Student: The target is a Transcription regulator PadR N-terminal domain-containing protein from unclassified Candidatus Heimdallarchaeota.

Target sequence: MSIDSLLPKWTTEFKKGYSKPLILFALAKVEKSYAYLLTKKILELTKGEISIAGSNIYPMLAKLEEDNLIASQLDESDRKFYLLTQKGKEFLGKLEIEIQKFNSSMHEIINPNQSHGDM

Starting nanobody, numbered sequentially along the chain: QVQLQESGGGLVQAGGSLRLSCTVSGRTFSLTNVGWFRQAAGKGREFVAAMNTVIDKTYHTDSVKGRFTISKDSAKNTMYLQMNSLKPEDTAVYYCAHTRRAKGLDSPERYDNWGQGTQVTVSS

The predicted pose of the binder on its target:
């Protein structure tokens, strides 16, 4: 398998881990949203790097709702919209810290001569 | 399925107080909107108060503003209606109800499930 064939497979795999966090970040930014607008917002926020297909976002939303990190309600036209719960807001704050710690570690691995004492 | 059960009704003198409880089982309380309605003899169900439990926003009909307070206890999956300064015209069967709808919380037809009701009687 060529580098050009391998690289997309690997990048797709590690980006999957960010889909649920990105749903939470998007809801924190827009306060409430329909599922289709969340997919658009995530694509926008990631500058095209992460595209969540409509068929894939609903299982993710269901899991986030099961964990009480988000809630759904119906608007005046009975369309379902989503918003963060209080638990979701608190969880996202802690998750940001964990993501920053990971990003700092990855930055140091990738750029070992550049990260020492840098700030 | 969401199930609701009211309690706390009874007979009270005018000017007195009662606290009604609505215990919600099934899906979690944070996933729904809960309303209180009342029905006096020979009348339709009248809106009293409601709460959007996700954003903690409350709504009251004008005739109960300042006298009735809706609140929640998420740990117990319970909604409360504190009724103060009760008047004979508050005499009714009180119902709690839930809906996933965020709009039209004052309309009984917008609600998905209803409790069995609890009688409140205010004597003069």
């Amino acid at each position: 398998m060529s580098i050009d064939s391998l690289l997309p497979k690997w990048t797709t795999e590690f980006k999957k881990g960010y889909s649920k966090p990105l749903i939470l970040f998007a809801l924190a930014k827009v306060e409430k949203s329909y599922a289709y607008l969340l997919t658009k917002k995530i694509l926008e926020l990631t500058k095209g790097e992460i595209s969540i297909a409509g068929s894939n976002i609903y299982p993710m939303l269901a899991k986030l709702e099961e964990d009480n990190l988000i809630a759904s309600q119906l608007d005046e036209s009975d369309r379902k919209f989503y918003l963060l719960t209080q638990k979701g807001k608190e969880f996202l704050g802690k998750l940001e810290i964990e993501i920053q710690k990971f990003n700092s570690s990855m930055h140091e691995i990738i750029n070992p001569n550049q990260s020492h004492g840098d700030m | 399925q969401v199930q609701l059960q009211e309690s706390g009704g009874g007979l009270v003198q005018a000017g007195g107080s009662l606290r009604l409880s609505c215990t919600v089982s099934g899906r979690t309380f944070s996933l729904t909107n809960v309303g209180w309605f009342r029905q006096a003899a020979g009348k339709g169900r009248e809106f009293v108060a409601a709460m959007n439990t996700v954003i903690d926003k409350t709504y009251h009909t004008d005739s109960v503003k300042g006298r009735f307070t809706i609140s929640k206890d998420s740990a117990k999956n319970t909604m409360y209606l504190q009724m103060n300064s009760l008047k004979p015209e508050d005499t009714a069967v009180y119902y709690c109800a839930h809906t996933r709808r965020a709009k039209g919380l004052d309309s009984p037809e917008r609600y998905d499930n209803w409790g069995q009701g609890t009688q409140v009687t205010v004597s003069s």

Tutor: All structures and binding effects here are predictions, not measurements, and may be mistaken.

Student: The first step is T32N, in the binder's CDR1. What happens?

Tutor: T32 only grazes the target's Q73. Predicted affinity is higher, so this becomes the parent. N32 brushes target S72 and Q73, and binder F29 gains contact with target E66. An amide may suit this polar spot, though no hydrogen bond appears.

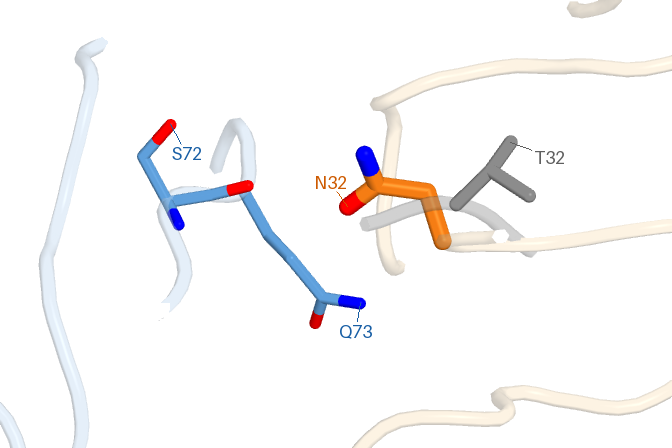
T32N beside S72 and Q73, with the old side chain gray, the new one orange and target residues blue. Here and below, any dashes link polar atoms that lie close in one sampled model; the description keeps to bonds found in a majority of the models.

Student: What about R110G, in CDR3?

Tutor: R110 forms a salt bridge with the target's D78. The mutation is predicted to weaken binding. Glycine makes no lasting contact, so losing the charge pair is the likely cost.

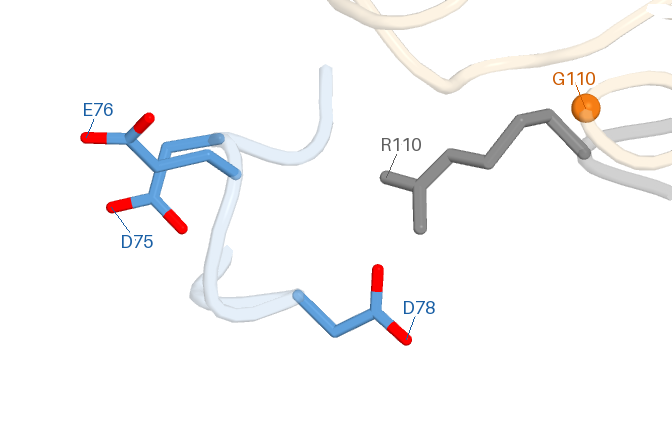
R110G with target D75, E76 and D78.

Student: And N32L?

Tutor: N32 lies lightly against target S72 and Q73. The variant is inferior by the score. Leucine skims those two and A71, while binder F29 loses target E66. A hydrophobic side chain apparently finds little to grip here.

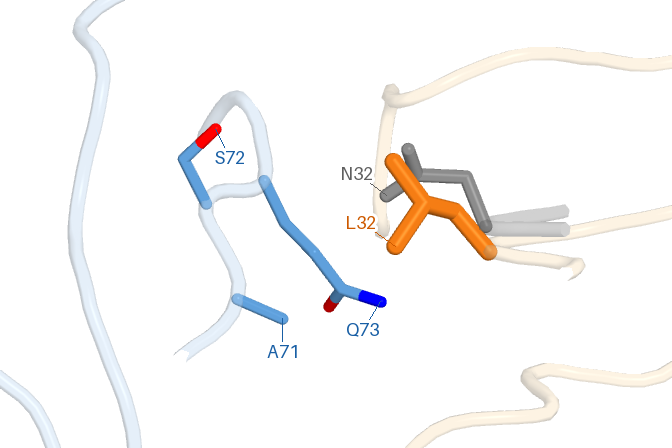
N32L near target A71, S72 and Q73.

Student: How does F29Y fare, in CDR1?

Tutor: F29 rests against E65 and E66 on a target helix. Predicted affinity is essentially unchanged, so the parent stays. Tyrosine keeps both contacts, and binder N32 gains a hydrogen bond to the target's S72 backbone, without evident benefit.

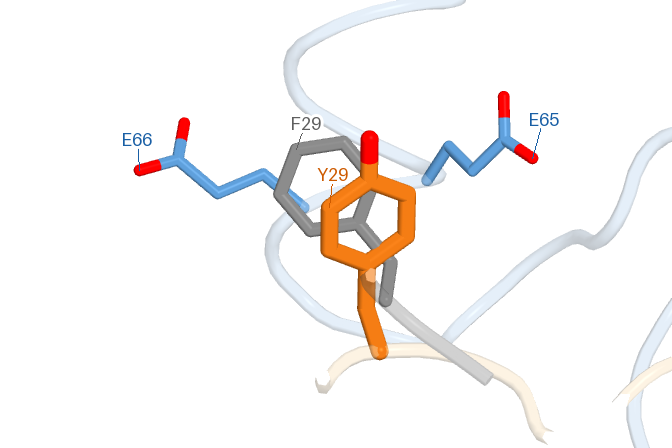
F29Y beside target E65 and E66.

Student: Next comes N32T/G104N.

Tutor: N32 brushes target S72 and Q73, while G104 in CDR3 has no stable contact. The pair is a predicted loss. T32 packs against Q73, and N104 engages nothing consistently. Undoing the first step could explain it, but N104 may contribute.

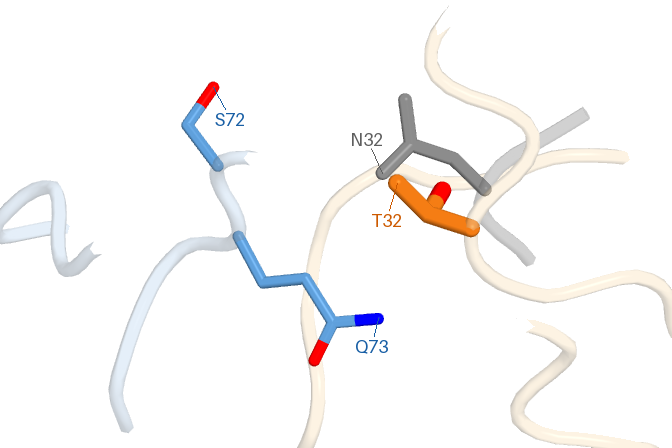
N32T with target S72 and Q73.

Student: What does V54I do, in CDR2?

Tutor: V54 sits on A71 and L83 in the target's strands. The mutation is predicted to strengthen binding and joins the parent. Isoleucine keeps both contacts and reaches Q73, while binder N32 packs against Q73 and hydrogen-bonds to the S72 backbone. The extra carbon probably fills the hydrophobic patch better.

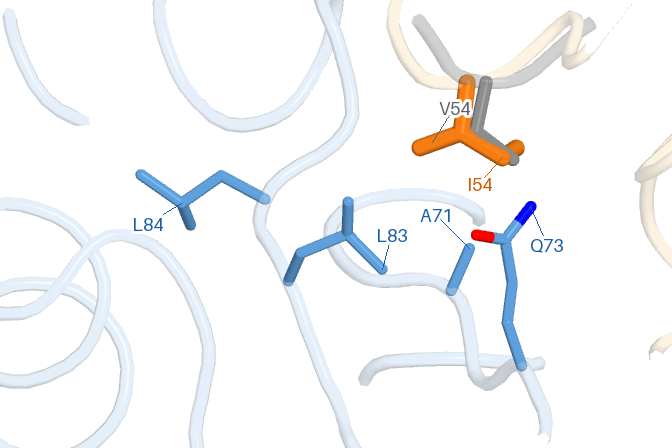
V54I among target A71, Q73, L83 and L84.

Student: And N32T/I54L?

Tutor: N32 hydrogen-bonds to the target's S72 backbone and Q73, and I54 touches A71, Q73 and L83. Predicted affinity is far lower. No reliable pose emerges, so new contacts are unknown. Lost amide bonds, leucine's different branching, or both could be responsible.

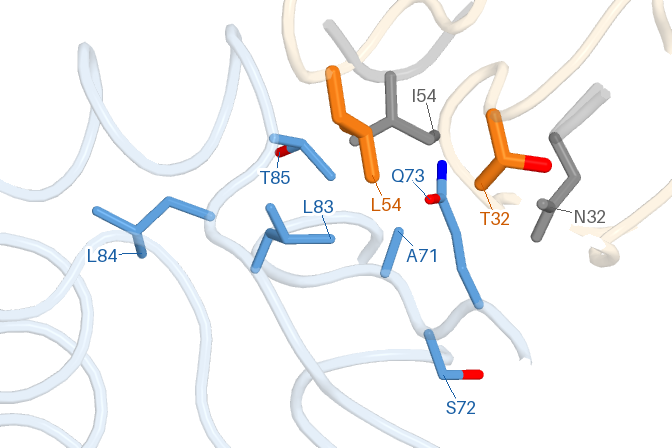
N32T/I54L with target A71, S72, Q73, L83, L84 and T85.

Student: What about N32D/R101V?

Tutor: N32 makes those same bonds, while R101 in CDR3 lies against target L74 and forms a salt bridge with D78. This is a large predicted loss, and the binder cannot be placed confidently. Aspartate lacks the amide's donor group and valine cannot pair with D78, but their effects are inseparable here.

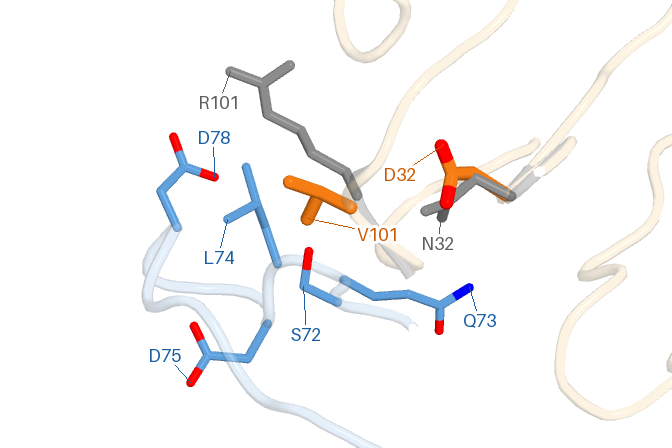
N32D/R101V laid onto the earlier design's pose, with target S72, Q73, L74, D75 and D78.

Student: What does F29Y do now that the parent has I54?

Tutor: F29 still lies on target E65 and E66. The variant is about level by the score, and F29 stays. Tyrosine holds both contacts, and its backbone hydrogen-bonds to target N68. Either ring seems to serve.

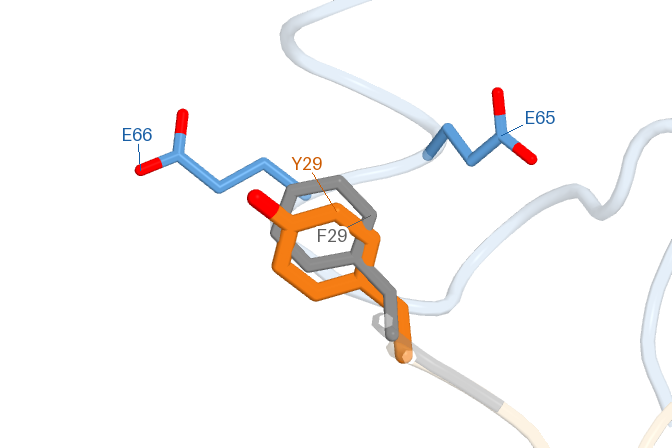
F29Y against target E65 and E66.

Student: Then A102N, in CDR3?

Tutor: A102 nestles against target Q73 and F81, and shares a backbone hydrogen bond with L74. Predicted affinity is lower. Asparagine keeps the backbone bond and adds a bond to Q73, but loses F81. Nonpolar packing against that ring may be worth more than the new bond.

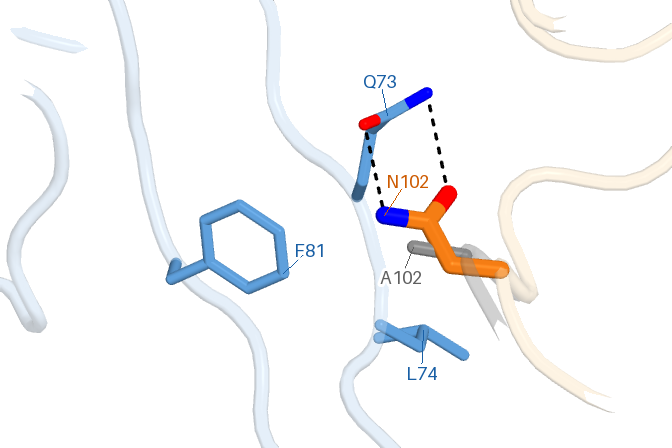
A102N with target Q73, L74 and F81.

Student: How about F29Y/S30N?

Tutor: F29 packs against target E65 and E66, while S30 barely reaches N68 and A71. Together they give a predicted gain, and both enter the parent. Y29 keeps the ring's contacts, and N30 hydrogen-bonds to N68. Since F29Y alone changes little, the longer reach of N30 is the likelier cause, though the two may cooperate.

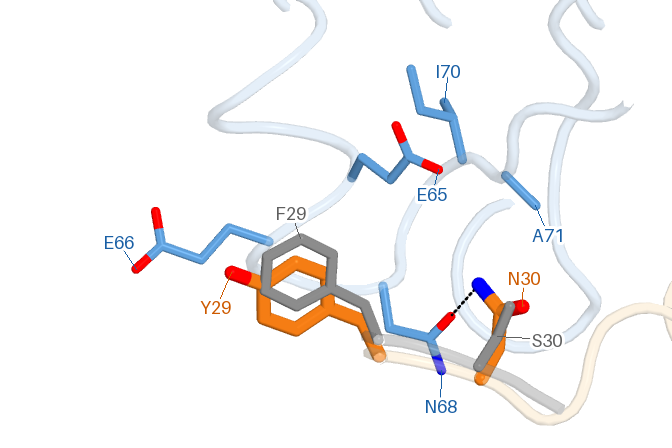
F29Y/S30N near target E65, E66, N68, I70 and A71.

Student: What happens with I54F?

Tutor: In this parent, I54 contacts target A71 and L83. The mutation is predicted to weaken binding greatly. There is no trustworthy pose to inspect, but a rigid ring may be too bulky for the patch.

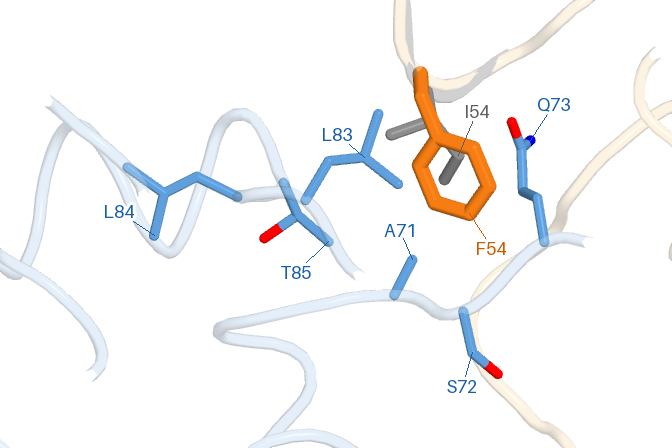
I54F laid onto the earlier design's pose, with target A71, S72, Q73, L83, L84 and T85.

Student: And I54V?

Tutor: That shortens the side chain resting on target A71 and L83. It is inferior by the score. Valine still touches both, yet three hydrogen bonds vanish: binder N30 to target N68, N32 to the S72 backbone, and R100 to S72. Isoleucine may help seat the other loops.

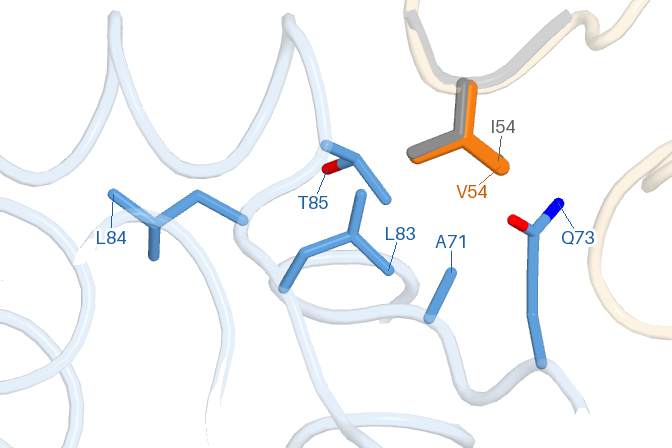
I54V with target A71, Q73, L83, L84 and T85.

Student: What about N30P/R100S?

Tutor: N30 bonds to target N68. R100, in CDR3, hydrogen-bonds to target S72 and pairs backbones with L74, though it sits near the similarly charged K80. The result is a predicted loss. P30 packs on A71, and S100 keeps only the backbone bond. The two lost hydrogen bonds may outweigh any relief from repulsion, but neither mutation can be singled out.

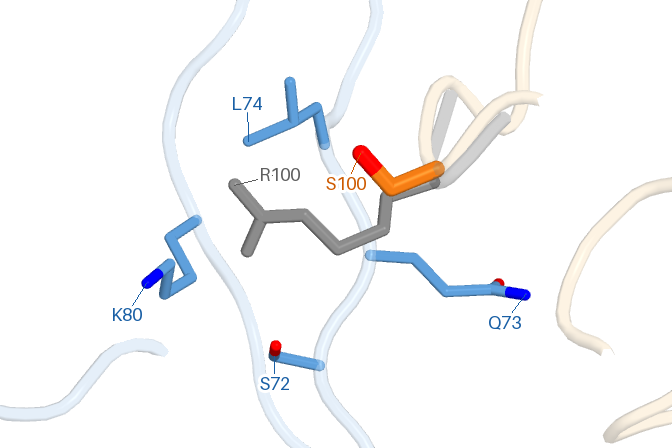
R100S near target S72, Q73, L74 and K80.

Student: And I54Y/R100Y?

Tutor: I54 covers target A71 and L83, and R100 bonds to S72 and L74. Predicted affinity is much lower, with no dependable pose. Crowding at position 54 would fit the phenylalanine result, although Y100 could also contribute.

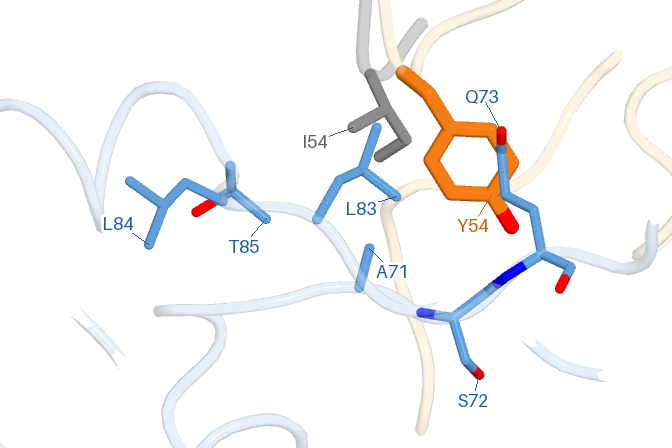
I54Y laid onto the earlier design's pose, with target A71, S72, Q73, L83, L84 and T85.

Student: What does N32E do?

Tutor: N32 hydrogen-bonds to the target's S72 backbone and Q73. The variant is far inferior by the score. Glutamate merely grazes both, and binder N30 loses its bond to N68. Binder N33 gains a bond to Q73 and R100 packs against L74, apparently without compensating. A longer, charged side chain that cannot donate hydrogen bonds probably fits poorly.

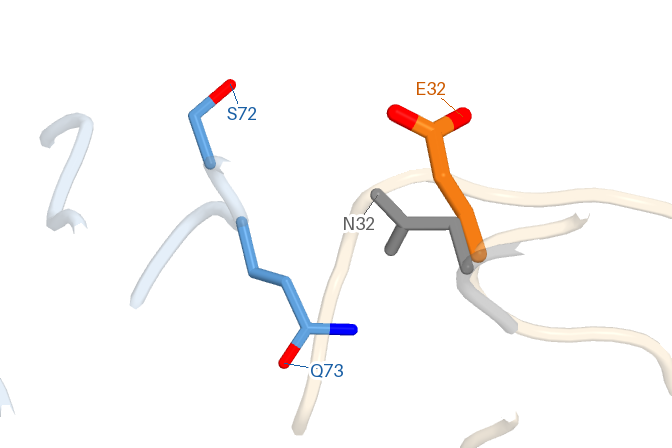
N32E beside target S72 and Q73.

Student: Which design is best overall?

Tutor: The one carrying F29Y/S30N/T32N/V54I. Its predicted affinity is far higher than the starting design's, and its interface is modelled with moderate confidence.

Final sequence: QVQLQESGGGLVQAGGSLRLSCTVSGRTYNLNNVGWFRQAAGKGREFVAAMNTIIDKTYHTDSVKGRFTISKDSAKNTMYLQMNSLKPEDTAVYYCAHTRRAKGLDSPERYDNWGQGTQVTVSS

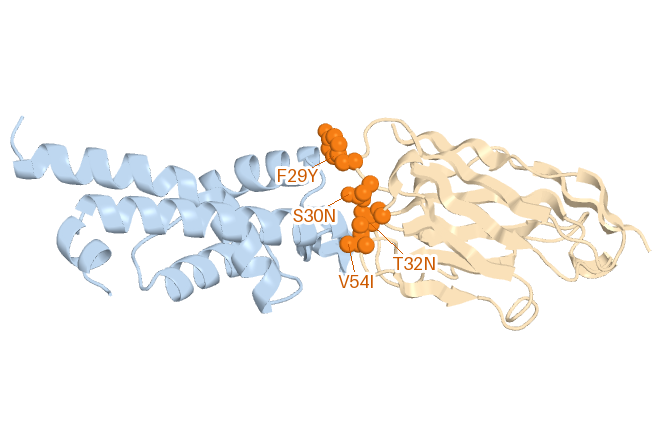
The final complex, with the target pale blue, the binder pale orange and side chains that differ from the start as orange spheres.

Student: So what does this target want from a binder?

Tutor: In CDR1, the predictions favor an aromatic ring at 29 against target E65 and E66, asparagine at 30 for N68, and asparagine at 32 for the S72 backbone and Q73. In CDR2, they favor isoleucine at 54 over target A71 and L83. Binder N52 also bonds to Q73, though it is never varied.

In CDR3, they favor small, nonpolar A102 against target F81 and the positive charge of R110 toward D78. The backbones of binder 100 and 102 pair with target L74. R100 bonds to S72 and R101 to D78, but both change only alongside other mutations, and K103 on target E76 is untested.

The predictions argue against leucine, threonine or acidic residues at binder position 32, aromatic rings or the shorter valine at 54, asparagine at 102, and removing the arginine at 110.